The starting design was a helical minibinder of 68 residues, modelled against a ChrR-like cupin domain-containing protein from Pseudovibrio.

Target sequence: MFKSALKAISAATLIALSTAAFAGGDEDHMTQLKDIEWTQFGNTPLHLSVLWGDRETGPYGMYLKIPGGFHVGEHGHTNTYYAVTIQGQWEHTRAGKKEVLPVGSFVMQPGEEYHDDACVGPKDCILLVVQNGKGDVLLPQ

Starting design: MSEKEKEKPSPLEAMLLLEKYPDDPEARKLFEERLKNAEELAKTDPEYAERYKRTAELFKKAKEELEQ

A model of the two together, with the target as the first chain:
Amino acid sequence: MFKSALKAISAATLIALSTAAFAGGDEDHMTQLKDIEWTQFGNTPLHLSVLWGDRETGPYGMYLKIPGGFHVGEHGHTNTYYAVTIQGQWEHTRAGKKEVLPVGSFVMQPGEEYHDDACVGPKDCILLVVQNGKGDVLLPQ
Amino acid sequence: MSEKEKEKPSPLEAMLLLEKYPDDPEARKLFEERLKNAEELAKTDPEYAERYKRTAELFKKAKEELEQ
């Protein structure tokens, strides 16, 4: 019985697939929070920084900054988002449940479902937001 | 939940509608209503008055930025 043939094949395949996962951008993959370049979201007090992908066209991840004390109000998106509180006290309400979400908290927010957000303050809220599709805000008719 | 908290459009929606339609009198009216609502809650809300004061300040700033 040959002892070594099974072990060598598995490791090489996994390593090659891992290196392809960095093709989402050929720039810096490591950024400290203090070095994030913020872009204002439209004419709102919200700011964002896309970390990977292209928010206008497809899957992406971003930091989103909600000023402390800002009540965003009820809104919805086309696509589901996944978010983690990075800084501050994020207040999120969906399906009648209001939660205050300190650093490390996680939310899965279904697409097309209206939900409410606020940043408790006084510290700004920063969220890591990931969508498996483009970002938007659904506007009333 | 209070009826004032469920009024449409919400703060975010009102800001984005006014940006998209800056010359529409209805978009301006709805934006001003959300600003006045935040100013009222800043005076009357027993728990979140300071938060609504900040929200009102941010609304005023958004209005000023659109007018430049």
């Amino acid at each position: 019985m040959f002892k070594s043939a099974l072990k060598a094949i598995s490791a090489a395949t996994l390593i090659a697939l891992s290196t392809a996962a960095f093709a989402g951008g050929d720039e810096d993959h490591m950024t400290q929070l203090k070095d994030i370049e913020w872009t204002q979201f439209g004419n709102t007090p919200l700011h964002l920084s896309v970390l990977w992908g292209d928010r206008e066209t497809g899957p992406y991840g971003m930091y989103l900054k909600i000023p402390g004390g800002f009540h965003v109000g009820e809104h919805g998106h086309t696509n589901t988002y996944y978010a983690v509180t990075i800084q501050g006290q994020w207040e999120h309400t969906r399906a009648g449940k209001k939660e205050v979400l300190p650093v490390g908290s996680f939310v899965m927010q279904p697409g097309e479902e209206y939900h409410d957000d606020a940043c408790v303050g006084p510290k700004d809220c920063i969220l890591l937001v990931v969508q498996n599709g483009k970002g938007d805000v659904l506007l009333p008719q | 939940m209070s009826e004032k908290e469920k009024e449409k459009p919400s703060p975010l929606e009102a800001m984005l509608l006014l940006e998209k339609y800056p010359d529409d009198p209805e978009a301006r009216k709805l934006f001003e209503e959300r600003l006045k609502n935040a100013e009222e809650l800043a005076k009357t809300d027993p728990e979140y008055a300071e938060r609504y004061k900040r929200t009102a300040e941010l609304f005023k700033k958004a209005k000023e930025e659109l007018e430049q």

The binder met the target mainly through its first and third helices. On helix 1, Leu12 lay among target Thr44, Val72, His75 and Val137, while Met15, Leu16 and Leu17 covered neighbouring, largely nonpolar surface. Helix 3 ran along the target loop from Pro67 to His71, where binder Thr55 hydrogen-bonded to the backbone, and ended near target Gln40 and Asn43.

All structures and binding verdicts here came from computation, not experiment. Each mutant was built on, and compared with, the best design up to that point, called the reference.

## Lys63Leu

Lys63Leu was predicted to be advantageous. Neither side chain at this helix 3 position held a lasting contact with the target. Nearby, binder Arg54 gained a hydrogen bond to the backbone of target Gly68, and binder Arg51 left target Gly69. The benefit was presumably indirect, perhaps through the way the helix settled. This mutant became the reference.

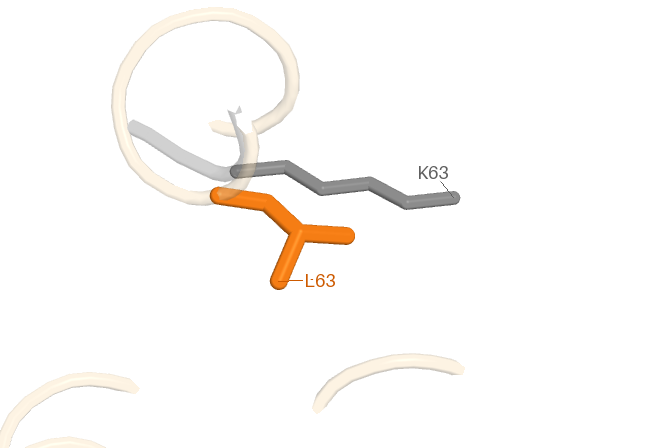
Lys63Leu, with no target residue near enough to draw; close-ups show the old side chain gray, the new one orange and target residues blue. Dashes in these pictures mark polar contacts in a single prediction; a bond that most other predictions lack is treated as absent in the text.

## Glu65Ala

With Glu65Ala, the modelled interaction became much weaker. Glu65, near the end of helix 3, had hydrogen-bonded to target Gln40, which a methyl side chain cannot do. The mutant could not be placed reliably on the target, so the lost bond was only a plausible cause.

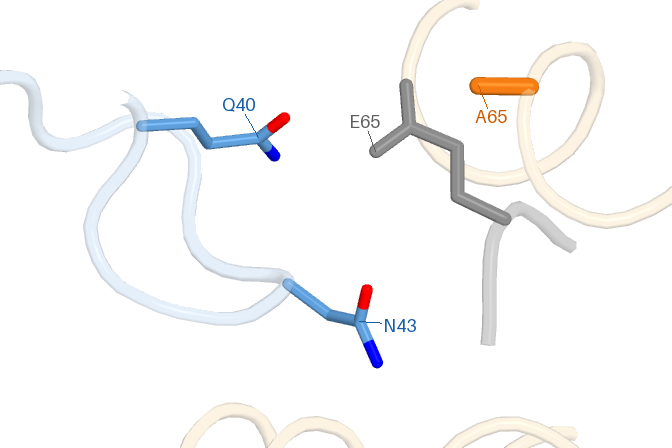
Glu65Ala beside target Gln40 and Asn43.

## Leu58Ile

Leu58Ile was far inferior by the score, and its position on the target was uncertain. Leu58 had rested against target Pro45, Pro67 and Phe70 from the middle of helix 3. Isoleucine is equally greasy but branches next to the backbone, which may have spoiled the fit against these rings.

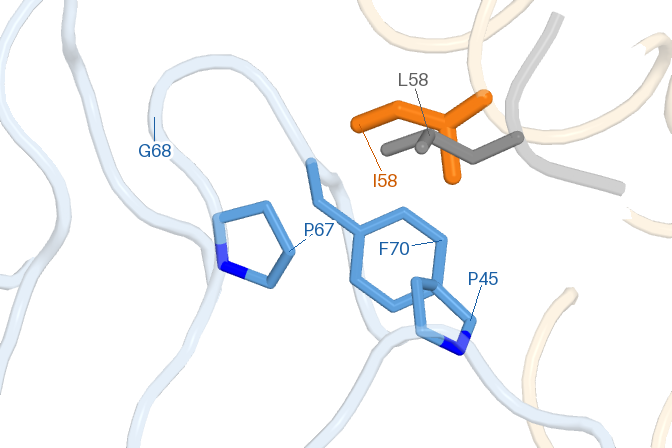
Leu58Ile with target Pro45, Pro67, Gly68 and Phe70.

## Glu13Lys

The charge reversal Glu13Lys, on helix 1, was predicted to be highly damaging. Glutamate had hydrogen-bonded to target Tyr114 and touched Pro140. Lysine instead lay against target Leu139 and bonded to the backbone of Pro140 and Gln141. Meanwhile binder Leu16 lost target Val137 and Leu139, and binder Ser10 lost its bond to target Glu74. The new bonds apparently did not repay the disturbance around them.

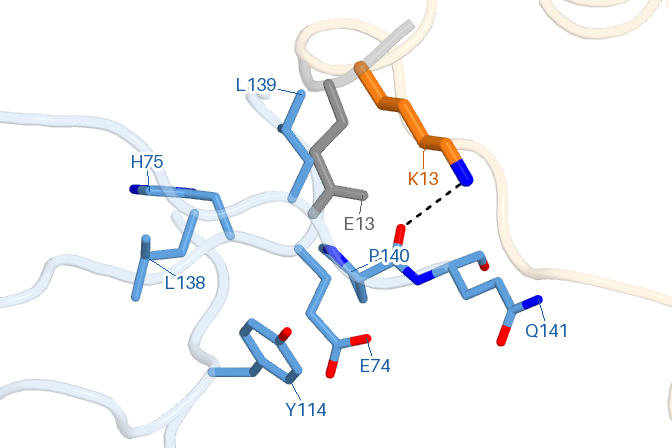
Glu13Lys among target Tyr114, Leu139, Pro140 and Gln141.

## Ala62Lys

Ala62Lys greatly weakened the modelled interaction and left no dependable binding geometry. The backbone of Ala62, on helix 3, had hydrogen-bonded to target Asn43. Lysine has the same backbone, so its long, charged side chain may instead have hindered the close approach that this bond required.

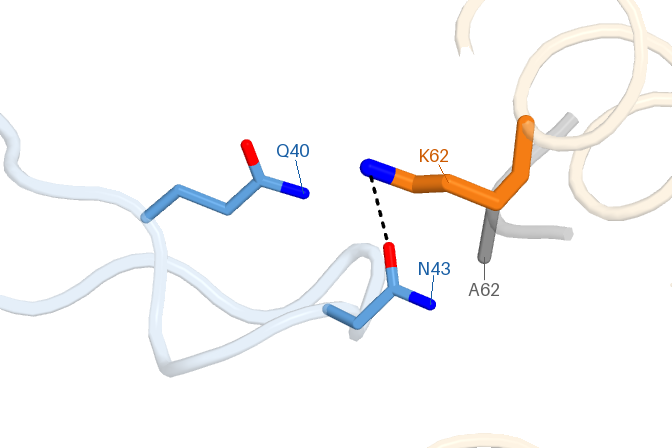
Ala62Lys near target Gln40 and Asn43.

## Glu19Ala

By the score, Glu19Ala fell far below the reference. Glu19, on helix 1, had lain against target Gly42 and Asn43 and hydrogen-bonded to the backbone of the latter. Alanine offers neither that reach nor a polar tip, a likely reason why no convincing complex emerged.

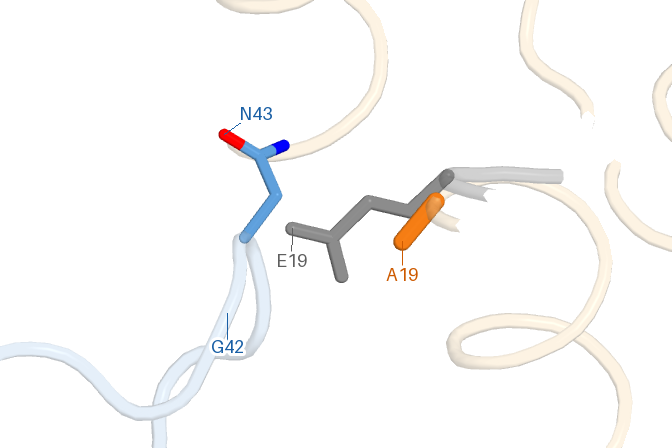
Glu19Ala, laid onto the reference pose, beside target Gly42 and Asn43.

## Leu58Val

Leu58Val was predicted to be severely damaging, with no secure placement on the target. Valine is shorter than leucine and, like isoleucine, branches at the beta carbon. Together the two mutants suggested that target Pro45, Pro67 and Phe70 called for the shape of leucine, or that helix 3 suffered from beta branching.

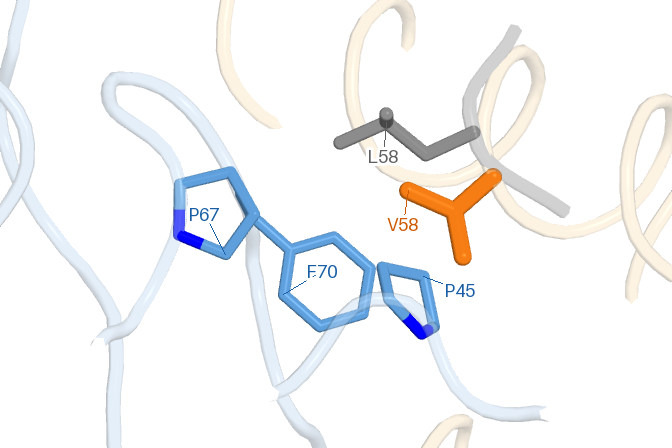
Leu58Val, laid onto the reference pose, with target Pro45, Pro67 and Phe70.

## Arg54Trp

The modelled interaction was far weaker after Arg54Trp, and the arrangement of the complex was in doubt. From helix 3, Arg54 had touched target Gly69 and hydrogen-bonded to the backbone of Gly68. Glycines leave their backbone accessible to a slender, flexible donor, and a rigid indole probably could not follow the same path.

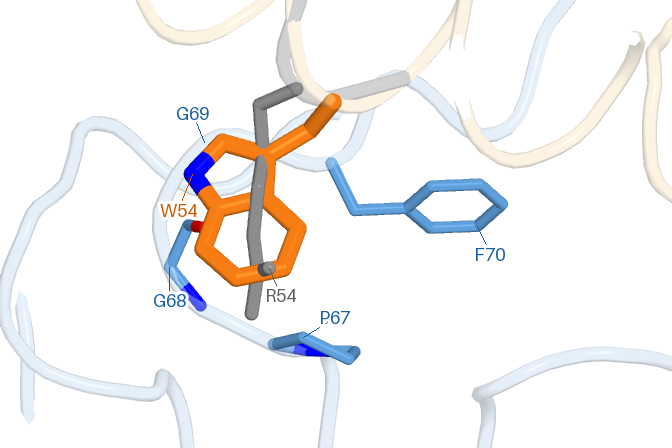
Arg54Trp beside the target loop from Pro67 to Phe70.

## Arg51Asn

Arg51Asn proved far inferior by the score and gave no trustworthy pose. In the reference, Arg51 on helix 3 lay against target His71 and Ala118 and formed a salt bridge with Glu91, although it also approached the like charge of target Lys98. Asparagine, short and polar, probably could not supply the packing of arginine's long stem.

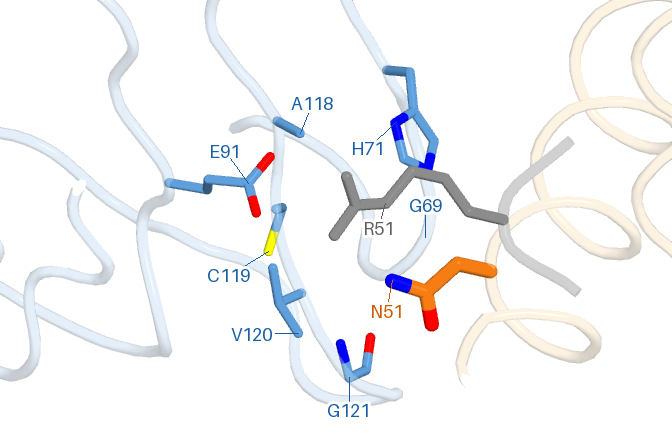
Arg51Asn with target residues including His71, Glu91 and Ala118.

## Tyr48Phe

Tyr48Phe was predicted to be very damaging. Tyr48, in the loop before helix 3, had hydrogen-bonded to target Lys98. The replacement removed only the hydroxyl, which pointed to that group as important, although the mutant's placement was too uncertain to confirm this.

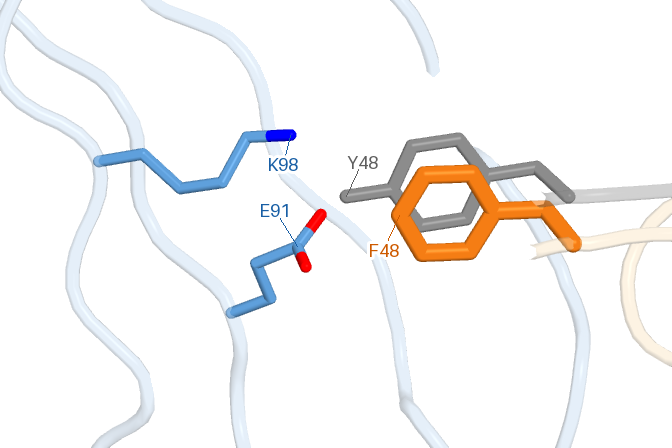
Tyr48Phe near target Glu91 and Lys98.

## Arg51Met

With Arg51Met, the modelled interaction grew stronger. Methionine gave up the salt bridge to target Glu91 and the contact with Ala118, but kept His71, touched Gly69 and brought no positive charge near Lys98. Binder Tyr48 now leaned on target Glu91 and hydrogen-bonded to it, and binder Tyr52 gained contact with target His71. Binder Arg54 lost its bond to target Gly68.

Asparagine had also removed the charge, so relief of repulsion could hardly be the whole explanation; a long, flexible side chain seemed necessary too. This mutant, which retained Leu63, became the reference.

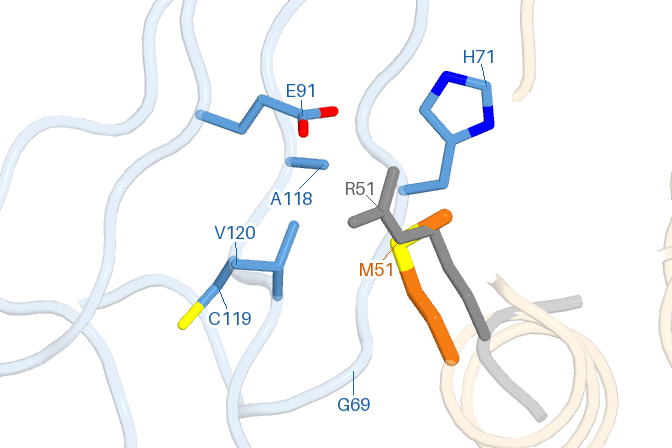
Arg51Met with target residues including Gly69, His71, Glu91 and Ala118.

## Met15Tyr

Met15Tyr, on helix 1, was inferior by the score. Tyrosine kept methionine's contacts with target Thr44, Pro45 and Phe70 and added packing and a backbone hydrogen bond at Asn43, while the binder's N-terminal tail reached target His71. However, binder Leu12 lost contact with target Val137, Leu16 with target Phe41, and Ser10 its packing against target Glu74. The bulkier ring may have eased the helix away from better contacts.

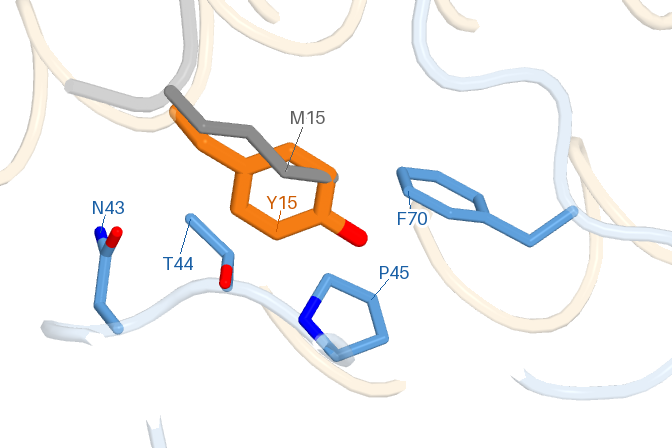
Met15Tyr with target Asn43, Thr44, Pro45 and Phe70.

## Glu67Asp

Though conservative, Glu67Asp was predicted to be strongly damaging and yielded no credible complex. Glu67, at the end of helix 3, had no persistent contact with the target, so the contacts did not explain the result. Aspartate's lower helix propensity was one possibility.

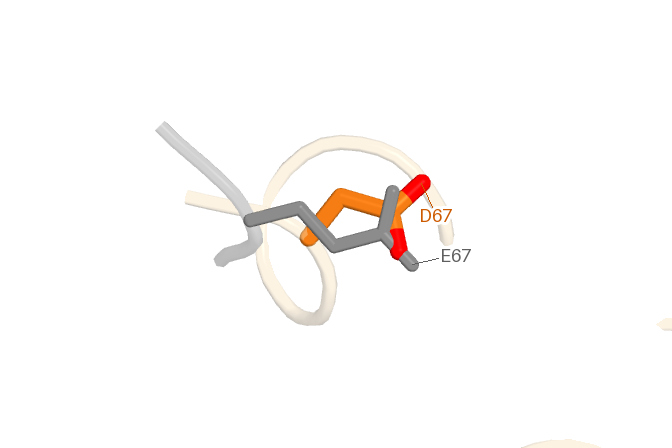
Glu67Asp, laid onto the reference pose, with no target residue near enough to draw.

## Leu66Lys

Leu66Lys made the modelled interaction much weaker, leaving the pose unresolved. Leu66 had covered target Asn43 from the end of helix 3. A compact nonpolar group may have sheltered the hydrogen bonds around that residue better than a mobile, charged one could.

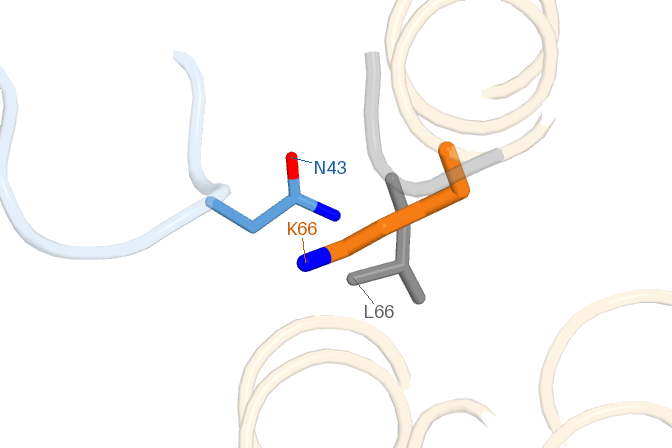
Leu66Lys beside target Asn43.

## Leu12Gly

Leu12Gly ranked far inferior by the score, with no reliable docking arrangement. Leu12 had filled the space among target Thr44, Val72, His75 and Val137, and its backbone had hydrogen-bonded to that of Val72. Glycine would be expected to leave this space empty and loosen the start of helix 1.

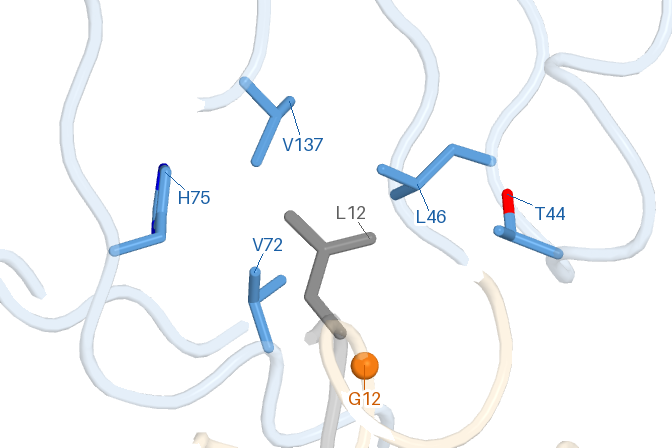
Leu12Gly, laid onto the reference pose, with target Thr44, Leu46, Val72, His75 and Val137.

## Met51Ile

Met51Ile was predicted to do great damage, and the mutant found no well-defined position. Methionine had stretched along target Gly69 and His71. Isoleucine is also nonpolar, but shorter and branched. Its result, like that of asparagine, suggested that this site needed the length and flexibility shared by methionine and arginine.

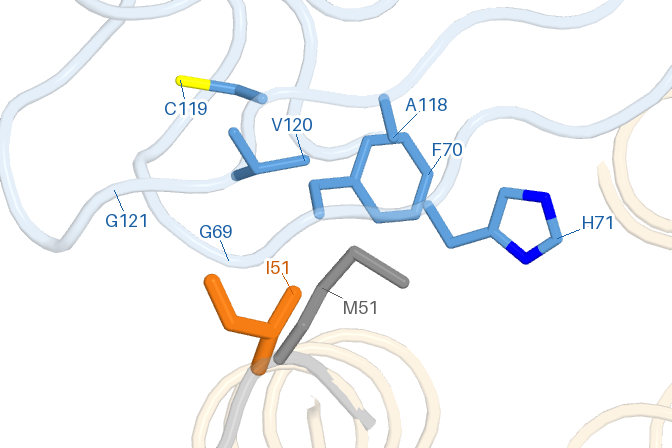
Met51Ile, laid onto the reference pose, with target residues including Gly69, His71 and Ala118.

## Glu13Tyr

After Glu13Tyr, the modelled interaction was far weaker. In this reference, Glu13 touched target Leu139 and Pro140, whereas tyrosine kept only Leu139. Binder Leu12, Leu17 and Tyr52 also lost contact with target Val137, Leu139 and His71, respectively. As with lysine, a replacement here appeared to unsettle the neighbouring leucines of helix 1.

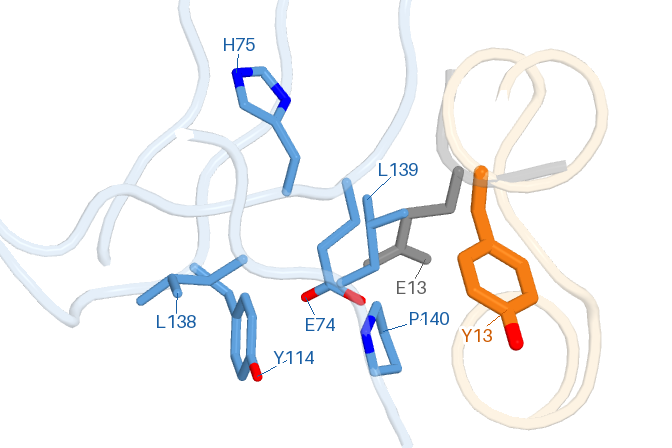
Glu13Tyr with target residues including Tyr114, Leu139 and Pro140.

## The final design and the target's preferences

The best design carried Lys63Leu and Arg51Met. It was far superior to the start by the score, and its interface was predicted with confidence.

Final design: MSEKEKEKPSPLEAMLLLEKYPDDPEARKLFEERLKNAEELAKTDPEYAEMYKRTAELFKKALEELEQ

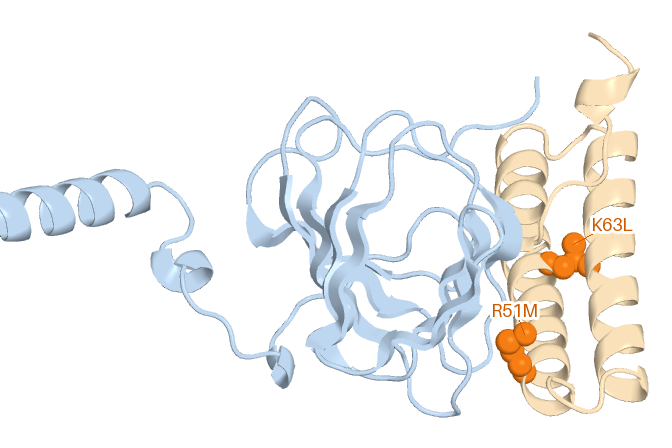
The final complex, with the target pale blue, the binder pale orange and the side chains that differed from the start as orange spheres.

The predictions favored closely fitted nonpolar side chains at the centre of the interface: binder Leu12 against target Val72 and Val137, Met15 against target Pro45 and Phe70, and Leu58 against target Pro45, Pro67 and Phe70. Binder Leu16 and Leu17 extended this surface and Thr55 bonded to the target backbone, but these were never varied. At position 51, a long, unbranched, uncharged side chain fared best beside target His71.

Around this core, the predictions favored polar groups with the reach to meet their partners: binder Glu19 at target Asn43, Glu65 at target Gln40, and the Tyr48 hydroxyl at target Glu91 and Lys98. They also preferred keeping binder Glu13 and Arg54, with small Ala62 and nonpolar Leu66 beside target Asn43. Away from the target, Leu63 and Glu67 were preferred for reasons that remained unclear.

The predictions argued against beta branching at binder positions 51 and 58, aromatic bulk at 13, 15 and 54, lysine at 13, 62 and 66, and shortening side chains that already reached the target.